The target is a pyrin domain-containing protein from Podarcis muralis.

Target sequence: MEKTIADCLMSTLENLWEDELKRFKLKLNEFPLREGYDNIPLGTLEKADAVDLSHHLLSFYLEDYAVQVTAEVLRAINCRNEAQRLLVLTGKE

Starting nanobody, numbered sequentially along the chain: QVQLVESGGRLVQTGGSLRLSCAASGDTFRIDAMGWFRQAPGKEREFVAAIEVKDGSTYYADSVAGRFTISRDNAKNTVALQMNSLKPEDTAIYYCAALVEVRGEDFYLYWGQGTQVTVSS

Computed backbone of the complex, before any changes:
């Protein structure tokens, strides 16, 4: 089945363990972003499952930057394999 | 170690079709995904397409979506790129790539030597 960048983000986040997803949300909330972008509010992130979170990343950061932010946050929480896989499959390696 | 060998690159006319093939050998049991990248003269290498080994999910760069189709023959550890409606801007060296899991935690990206595709006006 052909997958979009949104599908790739969703499946990447769905494959995180529960504790990893918690760490991802906390790190994402505080993560330093490129000028012109705001962090997603913690209250929004706390309620989000992986599907919601992929949508929020795309809404806040648009497609290319959402992938970049996701990969950087994954690395910051020691999910380096997941980050590299995401970058390769979306062509942002 | 994984070795990748591409084949099928040649000169074709605009609007034509071409099929590239890539065979993987060596430690192929750990391949997570395979794909194609390309590099035109004076440009950076760019992603073209990828396919996941486990479920056959495919990914395409916007510039080739709808024109190129990636497929995999699981029995032979080969991946193919069917290229239709070719344009001069598709001219490039096409590299096969494999994402390989090593020691359970790290991924490494292995590359073939490339095959030249030239699309004439």
């Amino acid at each position: 089945m052909e997958k979009t960048i949104a599908d790739c983000l969703m499946s990447t986040l769905e494959n995180l363990w529960e504790d990893e997803l918690k760490r991802f949300k906390l790190k994402l909330n505080e993560f330093p972003l490129r000028e012109g972008y705001d962090n997603i509010p913690l209250g929004t992130l706390e309620k989000a499952d992986a599907v919601d979170l992929s949508h929020h990343l795309l809404s806040f950061y648009l497609e290319d930057y959402a992938v970049q932010v996701t990969a950087e946050v994954l690395r910051a929480i020691n999910c380096r394999n997941e980050a590299q896989r995401l970058l390769v499959l979306t062509g942002k390696e | 170690q994984v070795q990748l060998v591409e084949s099928g690159g040649r000169l074709v006319q605009t609007g034509g079709s071409l099929r590239l093939s890539c065979a993987a050998s060596g430690d192929t049991f750990r391949i997570d995904a395979m794909g194609w990248f390309r590099q035109a003269p004076g440009k950076e290498r760019e992603f073209v397409a990828a396919i996941e080994v486990k479920d056959g999910s495919t990914y395409y760069a916007d510039s080739v979506a709808g024109r190129f189709t990636i497929s995999r023959d699981n029995a032979k550890n080969t991946v193919a790129l069917q290229m239709n409606s070719l344009k001069p801007e598709d001219t490039a060296i096409y590299y096969c790539a494999a994402l390989v899991e090593v020691r359970g935690e790290d991924f490494y990206l292995y590359w073939g030597q490339g095959t030249q595709v030239t699309v004439s006006s």

All structures and binding effects here are model predictions, and experiments might show something different.

## Variant 1: E52D

E52D shortens a CDR2 glutamate that forms salt bridges with target K3 and R85 and rests against target L89. Computed against the starting design, the change is strongly negative for binding.

The variant has no reliable placement on the target. Aspartate keeps the charge but is one methylene shorter, so reaching both basic residues probably requires glutamate's length. E52 stays.

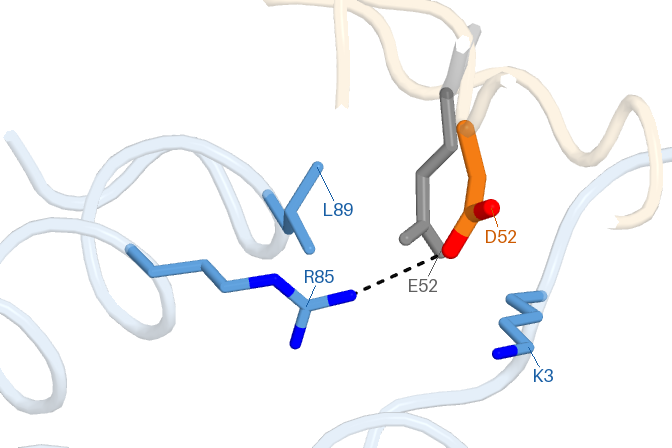
E52D with target K3, R85 and L89, showing the old side chain in gray, the new one in orange and target residues in blue. The close-ups each come from a single predicted structure, whose polar contacts are dashed; some don't hold up in repeat predictions, and the text doesn't count them.

## Variant 2: E101F and F107N

Both changes are in CDR3. E101 has no lasting target contact, while F107 lies against target N81 and R85 and hydrogen bonds to Q84 through its backbone. The binder with both changes is a stronger predicted hit than the starting design.

F101 now covers target N81, E82 and R85. N107 hydrogen bonds with target N81 and Q84, and binder R103 gains a salt bridge to target E20. An aromatic ring at 101 and a small amide at 107 may suit this helix better, though neither change can be credited alone. Both carry forward.

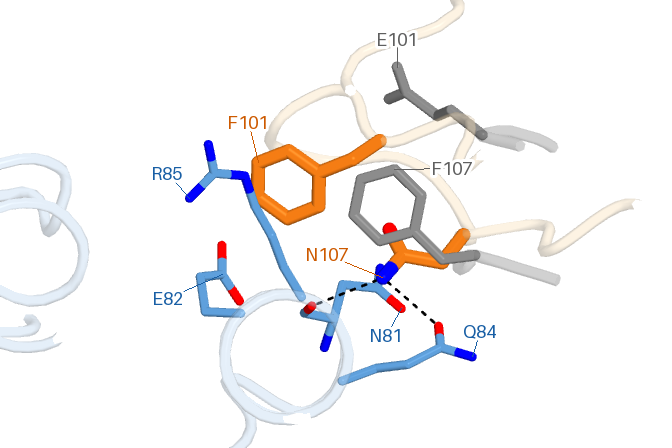
E101F and F107N with target N81, E82, Q84 and R85.

## Variant 3: D32Q and T58S

D32Q neutralizes a CDR1 residue that forms a salt bridge with target R85. T58S trims a CDR2 residue whose backbone pairs with that of target M1 and K3. With these changes, the modelled complex seems about as tightly bound as the best design so far.

S58 keeps the backbone bonds, but Q32 only grazes R85. Binder D55 loses its salt bridge to target K3, F101 leaves target N81 and E82, and L99 gains target Q84. The contacts do not explain why the losses cost so little. Neither change is kept.

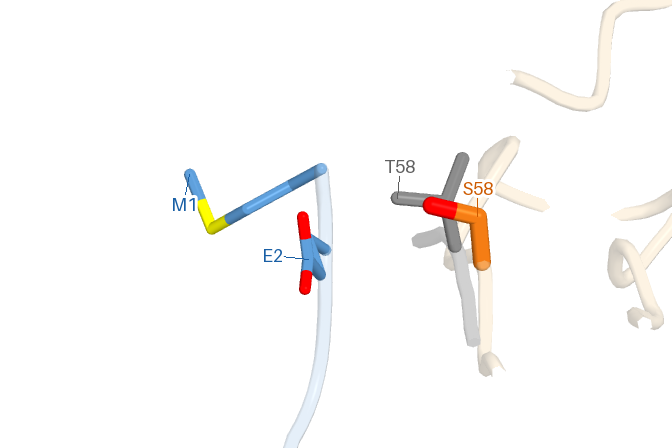
T58S with target M1 and E2.

## Variant 4: S57Y and N107Q

S57Y enlarges a CDR2 serine that hydrogen bonds to target K3, and N107Q lengthens the CDR3 residue bonded to target N81 and Q84. Together they make predicted binding much weaker than in the best design so far.

Y57 touches target M1 and K3, and Q107 touches N81 and Q84, but both positions lose their hydrogen bonds. Binder D55 also loses its bridge to K3. Larger side chains may disrupt a close polar fit at either site or both. The pair is dropped.

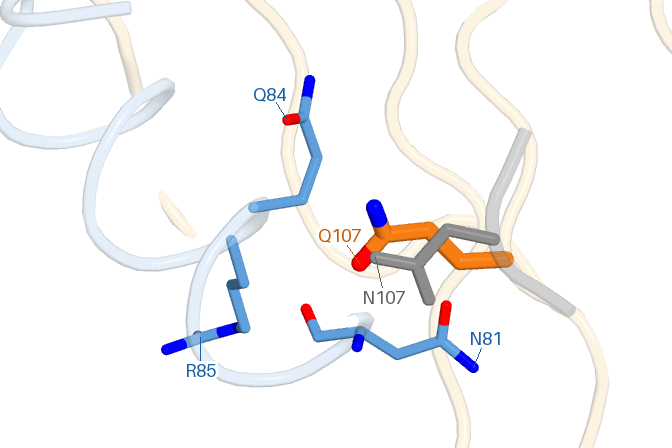
N107Q with target N81, Q84 and R85.

## Variant 5: F101Y and L109P

In CDR3, F101Y adds a hydroxyl to the ring lying over target N81, E82 and R85. L109P replaces a leucine that brushes target Q84, V88 and E93. Computed against the best design so far, the pair is negative for binding.

Y101 keeps its packing and adds a hydrogen bond to E82, while P109 only brushes Q84 and binder N107 loses its hydrogen bond to that residue. Proline may distort the loop, but its effect cannot be separated from the tyrosine's. Both are dropped.

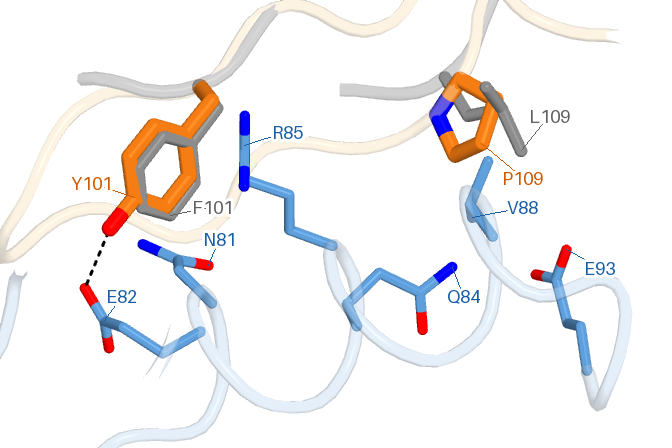
F101Y and L109P with target N81, E82, Q84, R85, V88 and E93.

## Variant 6: D106S

D106S removes a negative charge from a CDR3 residue in marginal contact with target N81. The resulting binder is a predicted hit comparable to the best design so far.

Serine touches N81 just as lightly, which suggests this side chain contributes little. D106 stays.

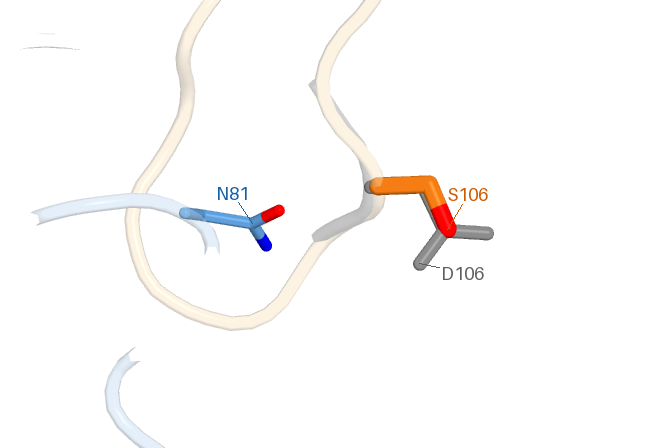
D106S with target N81.

## Variant 7: Y59D

Y59D puts a short acid in place of a CDR2 tyrosine nestled against target K3, C8 and L89. With this change, the modelled complex seems far more loosely bound than the best design so far.

No dependable binding arrangement emerges. Aspartate probably cannot cover this largely nonpolar patch, and its charge would be costly to bury there. Y59 stays.

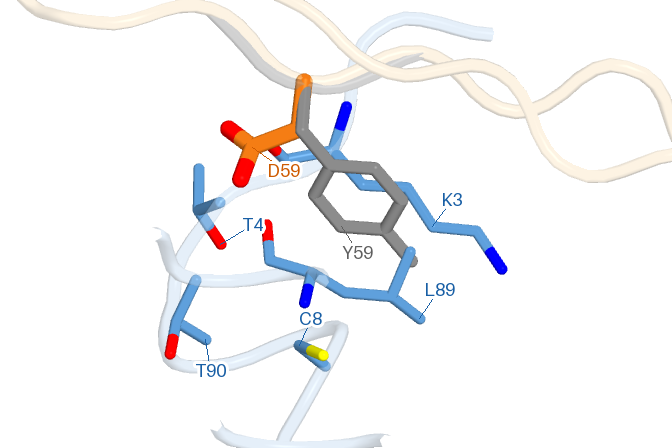
Y59D laid onto the earlier design's pose, with target K3, T4, C8, L89 and T90.

## Variant 8: L99F

L99F enlarges a CDR3 leucine that leans on target R85. It makes predicted binding weaker than in the best design so far.

F99 spreads across target Q84, R85 and V88, so broader contact does not guarantee a better fit. The rigid ring may crowd the helix or the binder's own loop. L99 stays.

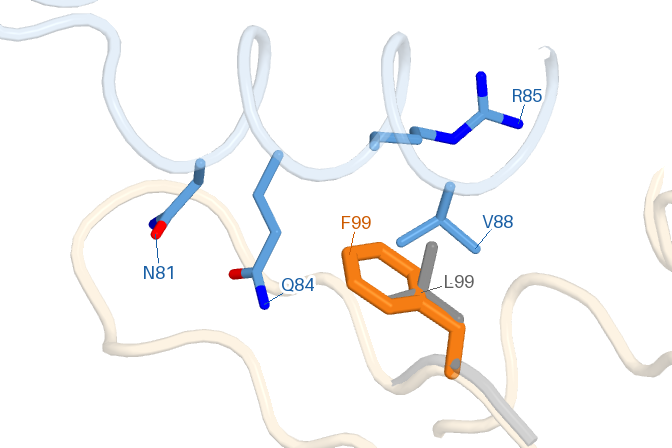
L99F with target N81, Q84, R85 and V88.

## Variant 9: Y59G

Y59G removes the CDR2 side chain that meets target K3, C8 and L89. Computed against the best design so far, it is strongly negative for binding.

The binder cannot be placed with confidence. Glycine adds no charge, so lost packing is the likeliest cause shared with Y59D. The change is dropped.

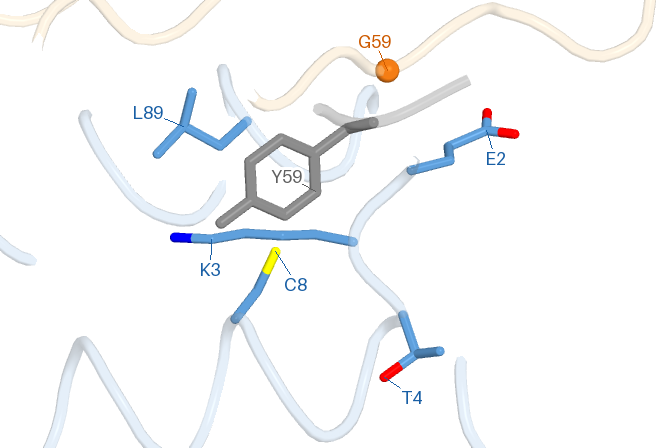
Y59G with target E2, K3, T4, C8 and L89.

## Variant 10: R103P and N107A

In CDR3, R103 forms salt bridges with target E20 and E82, lies against W17 and hydrogen bonds to the backbone of N15. Binder N107 hydrogen bonds with target N81 and Q84. The binder with R103P and N107A is predicted to be comparable to the best design so far.

P103 has no persistent contact, while A107 keeps a backbone bond to N81 and still touches Q84. Binder F101 loses target E82, and E105 loses its backbone bond to N81. New packing of binder F37 against target E93 and binder D106 against target R80 may compensate. Neither change is kept.

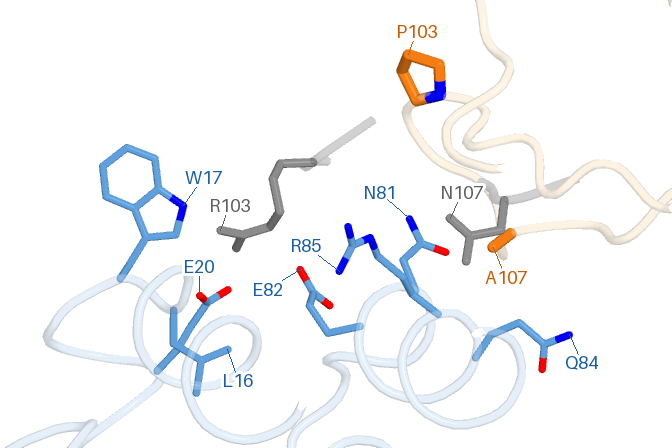
R103P and N107A with target L16, W17, E20, N81, E82, Q84 and R85.

## Variant 11: Y108E

Y108E introduces an acid at a CDR3 position with no stable target contact. With it, the modelled complex seems more tightly bound than the best design so far.

E108 makes no stable contact either, although framework F47 gains packing against target L89. The contacts offer no direct explanation; a shifted loop or longer-range attraction to target arginines is possible. Y108E carries forward.

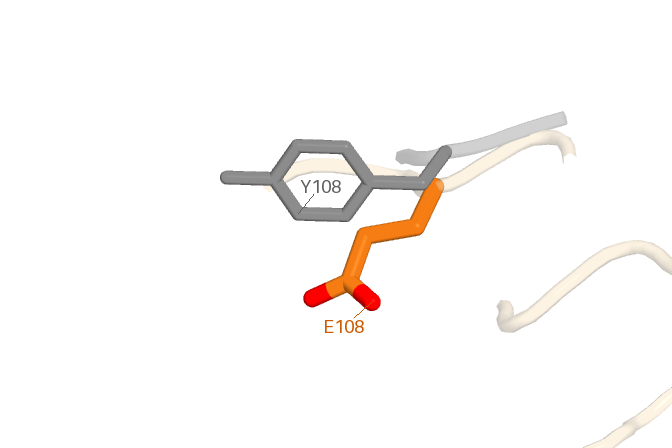
Y108E, with no target residue close enough to draw.

## Variant 12: V53W

V53W places a large aromatic side chain at a CDR2 position that does not consistently touch the target. It makes predicted binding stronger than in the best design so far.

W53 also stays off the target, so the effect is probably indirect. Framework F37 now touches target E93, framework R45 forms a salt bridge with it, and binder D32 packs against target R85. Binder G56 and T58 lose hydrogen bonds to the backbone of target M1 and E2, respectively, and F101 leaves target E82. This suggests a small shift in how the nanobody sits. V53W carries forward.

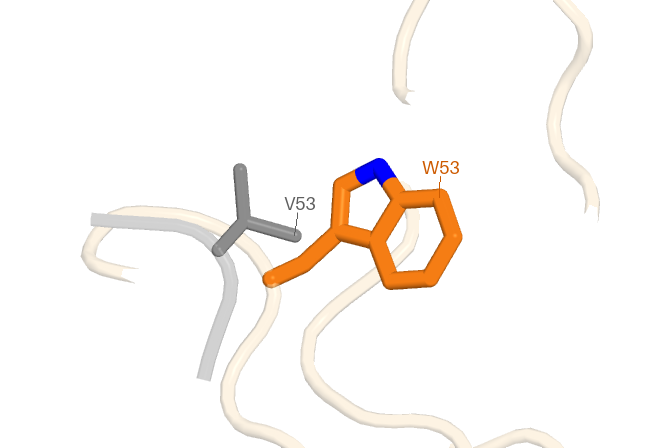
V53W, with no target residue close enough to draw.

## Variant 13: N107H

N107H replaces the CDR3 asparagine that now hydrogen bonds with target R80 and N81 and touches Q84. Computed against the best design so far, it is negative for binding.

H107 keeps the N81 bonds and touches target R85, but gives up R80 and Q84. Binder F37 and R45 lose target E93, and F101 loses N81. The ring probably fits less well than the compact amide and displaces other contacts. N107 stays.

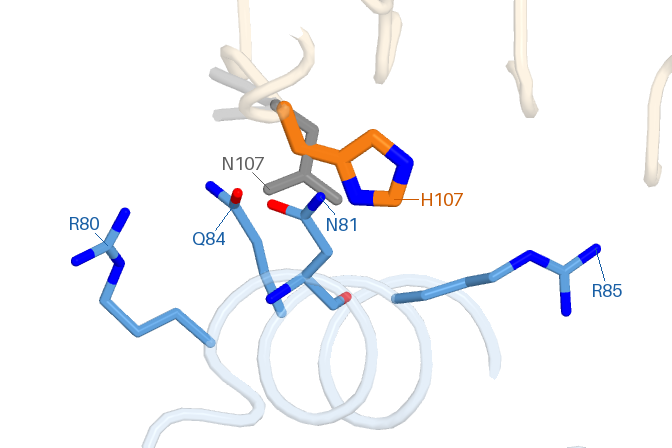
N107H with target R80, N81, Q84 and R85.

## Variant 14: D106S

D106S now alters a design in which this CDR3 aspartate rests against target R80. The binder is a predicted hit on a par with the best design so far.

S106 only skims target R80 and N81, so the aspartate's packing appears dispensable. The change is not kept.

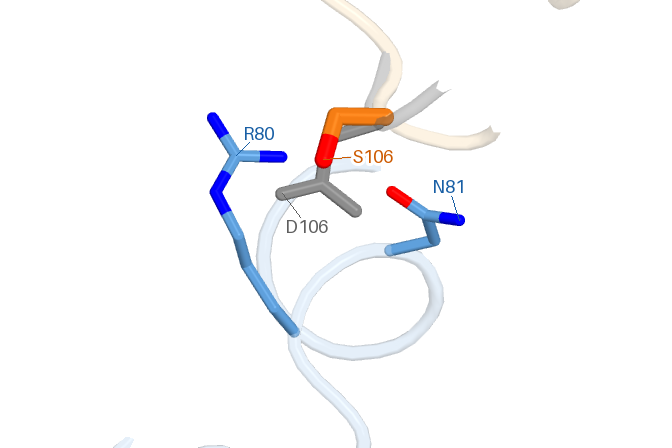
D106S with target R80 and N81.

## Variant 15: D55S

D55S neutralizes a CDR2 aspartate that at this stage only grazes target K3. With it, the modelled complex seems more loosely bound than the best design so far.

S55 has no lasting contact. Target K3 loses both its salt bridge with binder E52 and its hydrogen bond with S57, and binder F37 leaves target E93. The charge of D55 may help hold the lysine where its other partners can reach it. D55 stays.

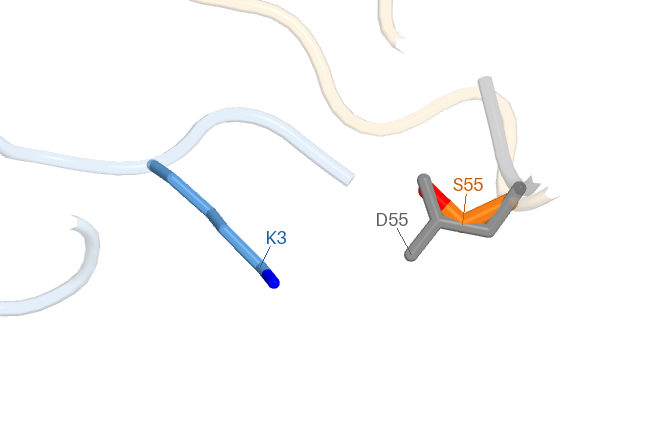
D55S with target K3.

## Variant 16: Y59K

Y59K substitutes a long, basic side chain for the CDR2 ring lying against target K3, C8 and L89. It leaves predicted binding about the same as in the best design so far.

K59 contacts target T4, I5 and L89, while binder E52 loses its bridge to target R85 and L109 leaves target V88. Lysine's hydrocarbon stretch probably supplies packing that aspartate and glycine cannot. Y59 stays.

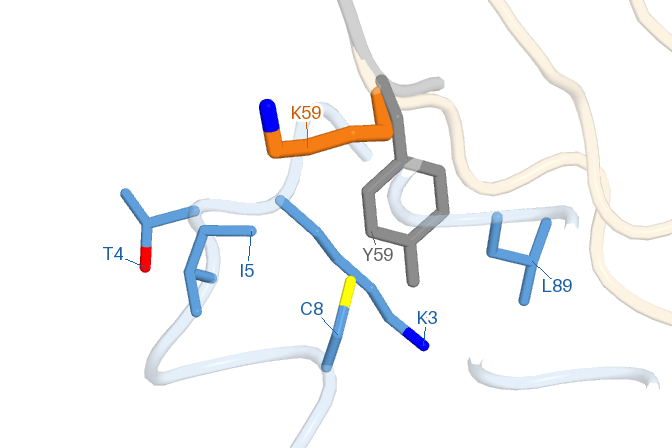
Y59K with target K3, T4, I5, C8 and L89.

## The resulting design

The best design overall carries V53W, E101F, F107N and Y108E. It is predicted to bind far better than the starting nanobody, with a confidently modelled interface.

Final sequence: QVQLVESGGRLVQTGGSLRLSCAASGDTFRIDAMGWFRQAPGKEREFVAAIEWKDGSTYYADSVAGRFTISRDNAKNTVALQMNSLKPEDTAIYYCAALVFVRGEDNELYWGQGTQVTVSS

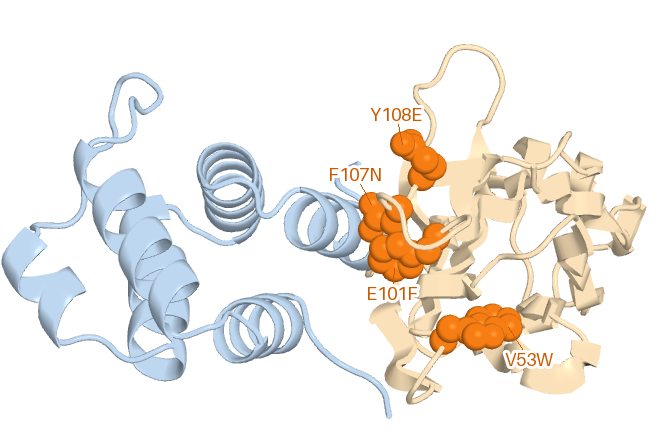
The whole final complex, with the target in pale blue, the binder in pale orange and side chains that differ from the start as orange spheres.

## What this target wants from a binder

The predictions favor an acidic CDR2 around target K3 and R85. Binder E52 is long enough to bridge both, and D55 appears to support the K3 contacts. S57 hydrogen bonds to K3, and the backbone at 58 pairs with the target's N-terminus. Binder position 59 needs enough side chain to pack against target L89, which either tyrosine or lysine provides.

Along the target helix from R80 to V88, the predictions favor leucine at binder position 99 and the combination of phenylalanine at 101 with asparagine at 107. Position 106 accepts aspartate or serine. W53 and E108 each help without touching the target when introduced. In the final model, E108 forms a salt bridge with target R80, and framework F37, R45 and W111 gather around target E93.

The changes to avoid, by these predictions, are shortening E52, removing the charge at 55, placing aspartate or glycine at 59, and introducing phenylalanine at 99 or histidine at 107. S57Y with N107Q and F101Y with L109P are also disfavored, though the evidence covers them only as pairs.